The target is a DUF7344 domain-containing protein from Natronolimnobius.

Target sequence: MNRTDTVHILASADRQIVLDELLVRNEELAVETLSEIVAARRHKLSPESVTETMVKQAQIRLVHEHLPTLADAGIINVSWSTQTITLCDGENTTRLLETAAELDNWPPADLQEPSRRKH

Starting minibinder: MKKTMSEKEIEEFIKELFKSKRFLKKLKIIFEKTSSDPEDFEEYLENFKKKLKKLAKRNKKFYAKYRDKMLKDFLNADEEEFYVILEILE

Co-folded model of the target and the binder:
Amino acid sequence: MNRTDTVHILASADRQIVLDELLVRNEELAVETLSEIVAARRHKLSPESVTETMVKQAQIRLVHEHLPTLADAGIINVSWSTQTITLCDGENTTRLLETAAELDNWPPADLQEPSRRKH
Amino acid sequence: MKKTMSEKEIEEFIKELFKSKRFLKKLKIIFEKTSSDPEDFEEYLENFKKKLKKLAKRNKKFYAKYRDKMLKDFLNADEEEFYVILEILE
């Protein structure tokens, strides 16, 4: 996987959120759980404020755009029998994360920063 | 098991989707919100098919592995979900 490919993968806020969540949790994640997290972080809302519509929209983008992009690049594994996602432990993932670490704004911002600013 | 969708398999996926009267009705409803000329709908359909081919080619390993899931999701999407699908095809 070359640098152009890694930059393309990292050019989506949703894909950055997915990668960050998979790294931080270091565990298998349900697609629905990830959809809720992405919806909340994308809209900078608390989980309680996220609507069912926002979750459905995030899930469609995940299933049809982001998960295929990440899976085809060898970054994640998807199981529809269990509807779960894991991070691949491979050279492509290592290269992607090395590129991400070079970014000034990695990892992506979350609700912790907005709550502190509100004070 | 196949590892990627061939060009022929992508064409078959799109053909199967366009056999659905329900799917075509959803496209027509959306088309009518943005255009008044019925002859424009055939061009709209051809442009939509081209965008679907692009998406499937871009994600050919994933679509090969999860063909039935992808097809089911397109067929069963409600109007709100379908607008997101249109955004993805951009």

Every structure and binding outcome here is a computed prediction, and none has been measured in an assay.

In terms of predicted binding, Glu80Asp + Val84Leu is a step backward from the starting design, our first baseline. On binder helix 5, the shorter Asp80 gives up target Thr53 and only grazes Lys56. Leu84 keeps target Gln57 and Ile60 but loses Arg61, while binder Asp73 lets go of target His64. The thinner packing may explain the drop, and the baseline stays.

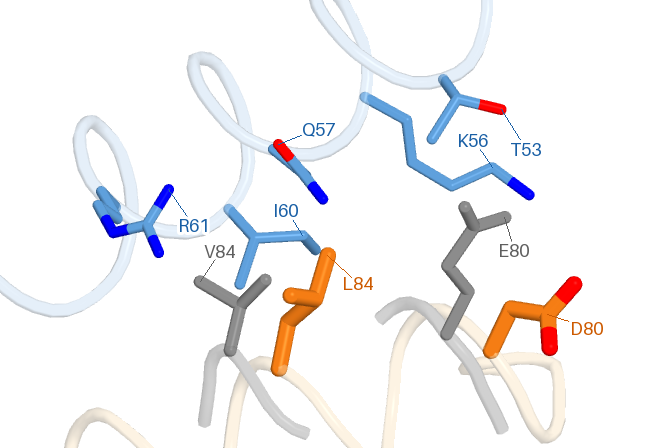
Val84Leu and Glu80Asp near target Thr53, Lys56, Gln57, Ile60 and Arg61, with old side chains gray, new ones orange and target residues blue. Only one of the repeated predictions is pictured each time, with dashes for its possible hydrogen bonds; the text goes by what most predictions agree on, which may be fewer bonds.

Asn59Val + Phe62Met + Asp73Tyr + Phe74Tyr is predicted to be very unfavorable for binding. The variant has no reliable placement on the target, so there are no new contacts to read. In the baseline, Phe62 on binder helix 4 lies against target Leu67, Pro68, Ala71, Val78 and Trp80. Trading that flat ring for a flexible chain is a plausible cause, though the other edits also touch the interface.

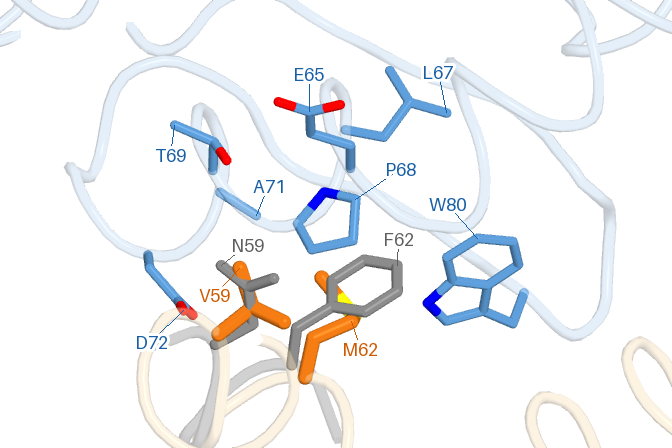
Phe62Met and Asn59Val with target Leu67, Pro68, Ala71, Asp72 and Trp80.

Asp37Lys + Tyr66Asn, compared with the baseline, produces tighter predicted binding. Binder position 37 is in a loop with no steady target contact. On helix 4, Tyr66 packed against target Val78 and Trp80 and hydrogen bonded to the Val78 backbone. Asn66 leaves Val78 and instead both packs and hydrogen bonds with Trp80, so a small amide may suit this spot. Binder Ile85 also picks up target His64 as Asp73 loses it. Both edits enter the baseline.

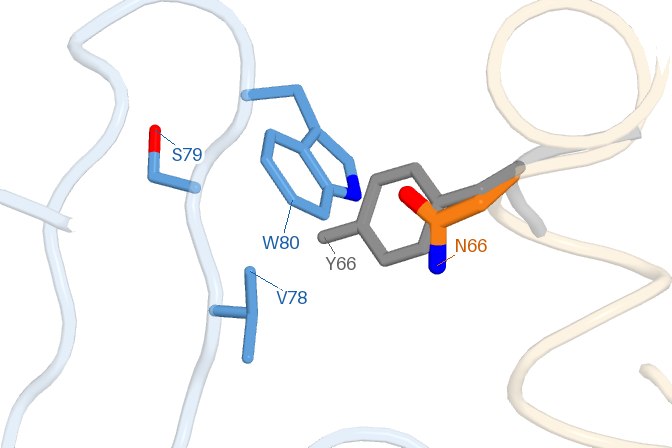
Tyr66Asn beside target Val78, Ser79 and Trp80.

The expected effect of Arg58Glu + Glu81Pro is that binding gets much weaker, and no dependable complex emerges. Binder Glu81 lay against target Lys56 and Ile60, and proline, lacking a backbone NH, could distort helix 5. Binder Arg58 only brushed target Asp72, but a glutamate there might repel it. Neither edit is kept.

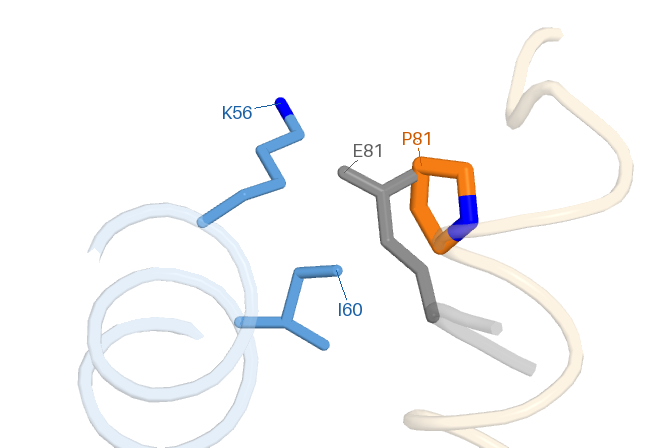
Glu81Pro with target Lys56 and Ile60.

For the Thr4Glu + Lys61Ile variant, binding to the target is predicted to improve. Binder position 4 makes no steady target contact. Ile61, on helix 4, packs against target Asp72 and hydrogen bonds to it through the backbone, just as Lys61 did. The contacts don't explain the gain, but this becomes the baseline.

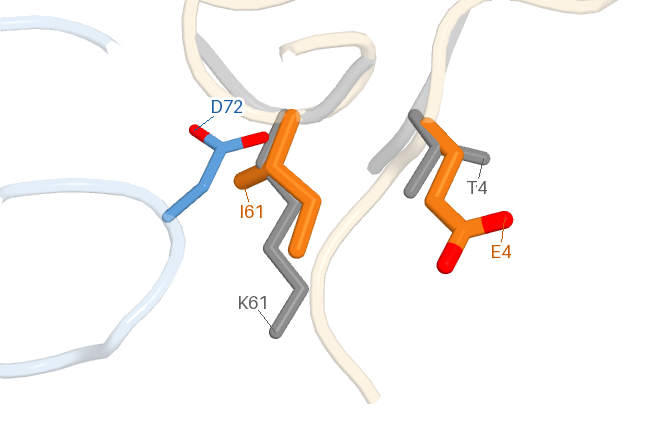
Lys61Ile and Thr4Glu, with target Asp72.

The modelled interaction made by Arg58Lys + Phe62Gln + Phe74Ala + Glu87Asp loses a great deal of strength against the baseline, leaving no trustworthy pose. Polar Gln62 replaces the ring on the target's hydrophobic patch, Ala74 removes the ring against target His64, and Asp87 shortens the side chain that formed a salt bridge with target Arg61. Any of these could hurt.

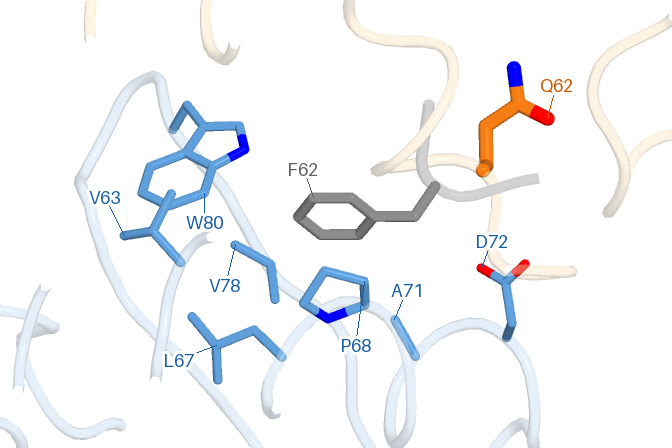
Phe62Gln, laid onto the earlier design's pose, among target Leu67, Pro68, Ala71, Val78 and Trp80.

As for predicted binding, Asn59His + Glu80Leu is a step down. His59, in the binder loop before helix 4, keeps target Pro68 and adds Thr69. However, the backbone hydrogen bonds from binder Lys60 and Ile61 to target Asp72 disappear, perhaps because the ring shifts the helix start. Leu80 also cannot make the hydrogen bond that Glu80 has with target Thr53 in the baseline, which stays in place.

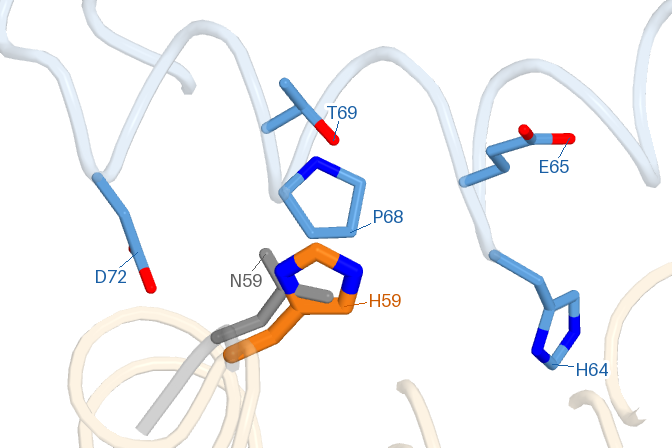
Asn59His near target Pro68, Thr69 and Asp72.

Glu81Leu + Glu87Thr is expected to be unfavorable for binding. Leu81 keeps target Ile60 but swaps Lys56 for His64, and Thr87 reduces the salt bridge with target Arg61 to a hydrogen bond. Removing acids opposite these basic residues is a reasonable explanation. Binder Phe62, Met70 and Ile88 also lose some packing, and the variant is dropped.

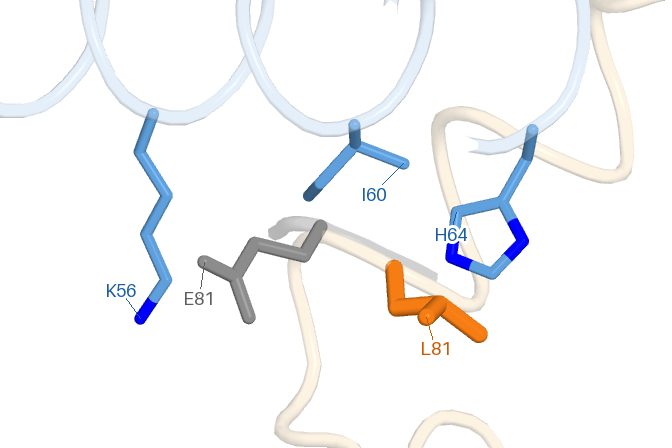
Glu81Leu with target Lys56, Ile60 and His64.

Arg58Glu + Ile61Asn produces far looser predicted binding than the baseline. Asn61 keeps the backbone hydrogen bond to target Asp72 but no longer packs against it, and Glu58 grazes that aspartate as Arg58 did. Binder Met70 and Ile85 lose target Val63 and His64, respectively. Charge repulsion could contribute, since both Arg58Glu variants fare badly, but neither isolates it.

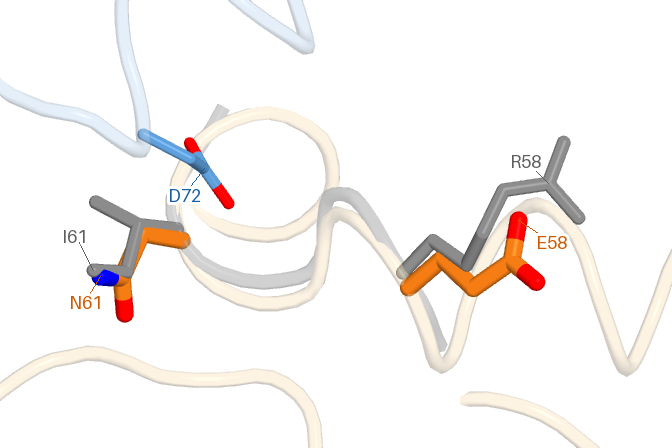
Ile61Asn and Arg58Glu beside target Asp72.

The predicted effect of Ile61Lys + Asp73Lys is that binding gets neither stronger nor weaker. Lys61 meets target Asp72 as Ile61 did. On helix 4, Asp73 hardly reached target Val63 and His64, whereas Lys73 packs on Val63 and Trp80. Binder Glu80 gains a salt bridge to target Lys56, but binder Phe62 loses Leu67 and Val78, and Met70 loses Val63. The changes may cancel, and the baseline stands.

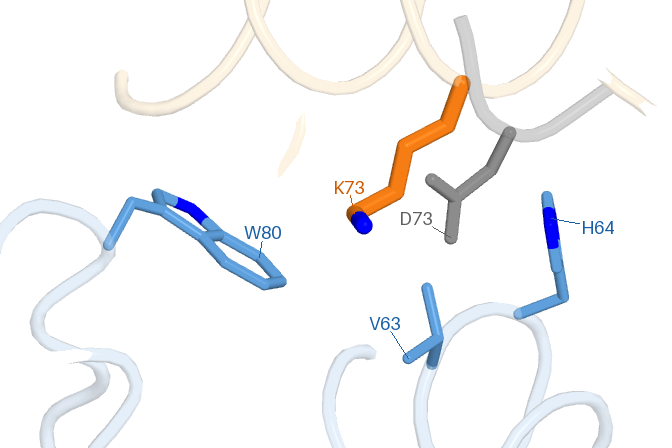
Asp73Lys with target Val63, His64 and Trp80.

With Phe62Met + Phe74Asn, computed binding deteriorates sharply. No convincing pose remains. Both edits remove aromatic rings from binder helix 4, one facing the target's Leu67, Pro68 and Trp80 patch and the other facing His64, so their effects cannot be separated.

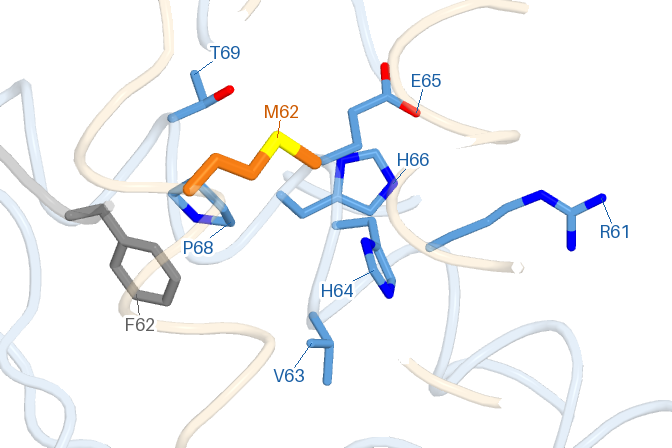
Phe62Met, laid onto the earlier design's pose, with target Val63, His64, Glu65 and Pro68.

The predicted interaction of Phe62Tyr + Ile85Ala is far weaker than the baseline's, again without a reliable pose. Tyr62 keeps the ring but may push a hydroxyl into a largely nonpolar site. Ala85 cuts back a helix 5 side chain that packed on target Ile60 and His64, which could matter just as much.

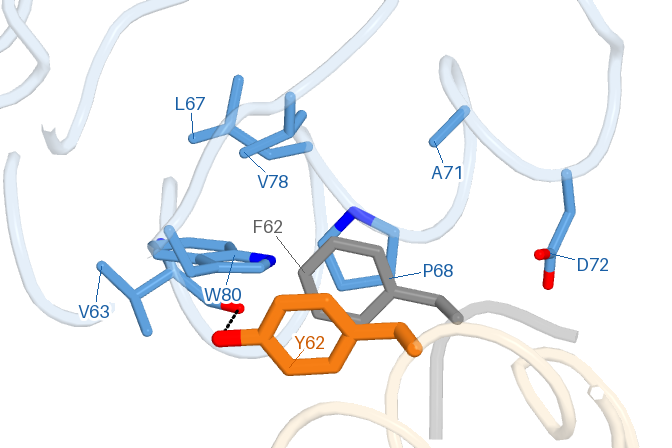
Phe62Tyr among target Val63, Leu67, Pro68, Ala71, Val78 and Trp80.

In terms of modelled binding, Lys60Leu + Phe62Ile + Lys69Gln + Val84Arg is a large step backward, and its placement is uncertain. Ile62 is hydrophobic, but its branched shape may fit poorly where the ring sat. Arg84 puts a positive charge near target Arg61. The other edits alter binder residues that met target Asp72 and Trp80, so no single cause stands out.

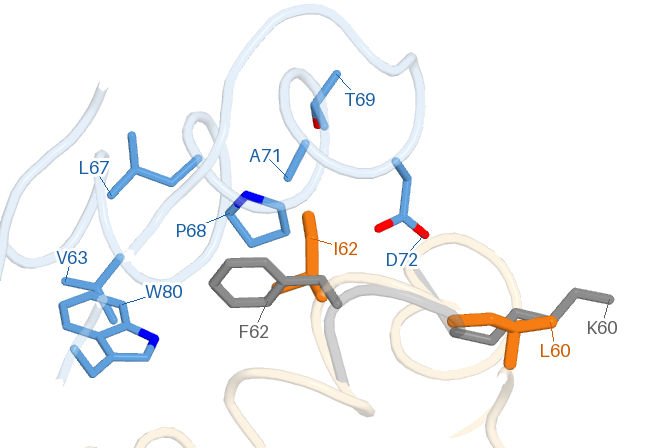
Phe62Ile and Lys60Leu, laid onto the earlier design's pose, near target Leu67, Pro68, Asp72 and Trp80.

Phe62Met + Lys69Arg is predicted to be strongly unfavorable for binding. Met62 retains target Pro68 and Val78 but loses Leu67, Ala71 and Trp80, and binder positions 60 to 62 all lose their backbone bonds to target Asp72. Arg69 leaves target Trp80 to pack on Val63 and hydrogen bond with Gln59 and Gln83. This suggests that the ring helps seat helix 4, and that new polar contacts don't compensate.

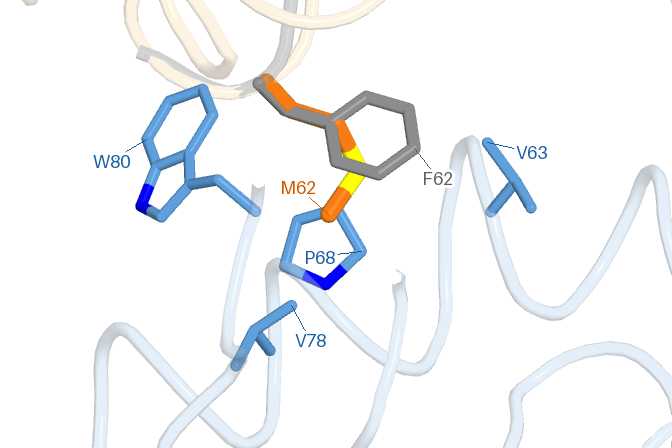
Phe62Met, with the old binder laid onto the new pose, beside target Val63, Pro68, Val78 and Trp80.

Val84Tyr + Ile88Val, compared with the baseline, produces about equivalent predicted binding. On helix 5, Tyr84 keeps target Gln57 and Ile60 and trades Arg61 for Lys56. The smaller Val88 loses target Ile60 but holds Arg61, His64 and Glu65, while binder Glu80 gains a salt bridge to Lys56. This stretch seems to allow some redistribution of bulk, but the edits aren't carried forward.

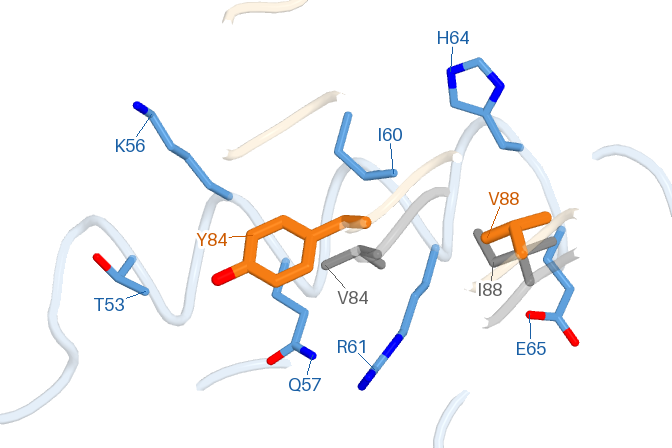
Ile88Val and Val84Tyr along target Lys56, Gln57, Ile60, Arg61, His64 and Glu65.

The effect of Asn59Gln + Ile61Val + Glu80Trp + Glu81His is that predicted binding gets much weaker. Gln59 keeps target Pro68 and adds a hydrogen bond to the His64 backbone, and Val61 preserves the contacts with target Asp72. Trp80 in the binder exchanges the bond to target Thr53 for packing on Gln57. His81 keeps target Ile60 and bonds to His64 but leaves Lys56. Losing both acids near that lysine may outweigh the new bonds.

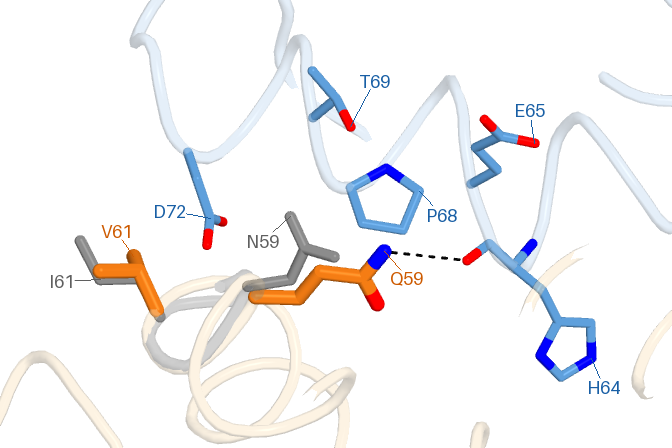
Asn59Gln and Ile61Val near target His64, Pro68 and Asp72.

For Asn47Asp + Ala56Ile + Ile61Lys + Phe74Tyr, binding to the target is expected to improve. Positions 47 and 56, on binder helix 3, make no steady target contact, and Lys61 keeps the contacts with target Asp72. Tyr74 packs on target His64 as Phe74 did and adds a hydrogen bond to it. Binder Asn59 gains a bond to the target Thr69 backbone, while Phe62 loses Val78. The added bonds plausibly help, though no edit is isolated, and all are kept.

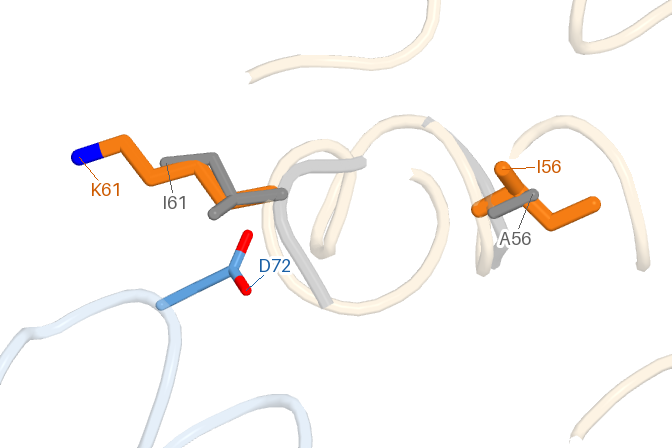
Ile61Lys and Ala56Ile, with target Asp72.

That last variant is the best overall, with a confidently modelled interface and far better predicted binding than the start. It carries Thr4Glu + Asp37Lys + Asn47Asp + Ala56Ile + Tyr66Asn + Phe74Tyr, with position 61 back to lysine.

Final sequence: MKKEMSEKEIEEFIKELFKSKRFLKKLKIIFEKTSSKPEDFEEYLEDFKKKLKKLIKRNKKFYAKNRDKMLKDYLNADEEEFYVILEILE

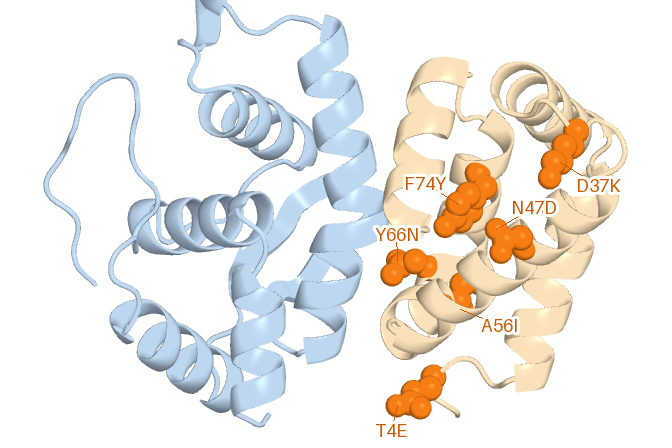
The final complex, with the target pale blue, the binder pale orange and side chains that differ from the start as orange spheres.

On binder helix 4, the predictions favor phenylalanine at 62 against target Leu67, Pro68 and Trp80. Every variant replacing it fares far worse, although each has other edits too. They also favor backbone hydrogen bonds from binder positions 60 to 62 to target Asp72, with Asn59 just before them and lysine or isoleucine at 61. Further along, the best design uses a small amide at 66 and Lys69 against target Trp80, Met70 against Val63 and His64, and a hydrogen-bonding ring at 74 against His64.

Around binder helix 5, the predictions favor acids at 78, 81 and 87 facing target Lys56 and Arg61, glutamate left at 80, and hydrophobic side chains at 84, 85 and 88 along the target helix bearing Ile60 and His64. They argue against removing those acids, placing glutamate at binder position 58 near target Asp72, putting proline in helix 5, or giving up the rings at 62 and 74.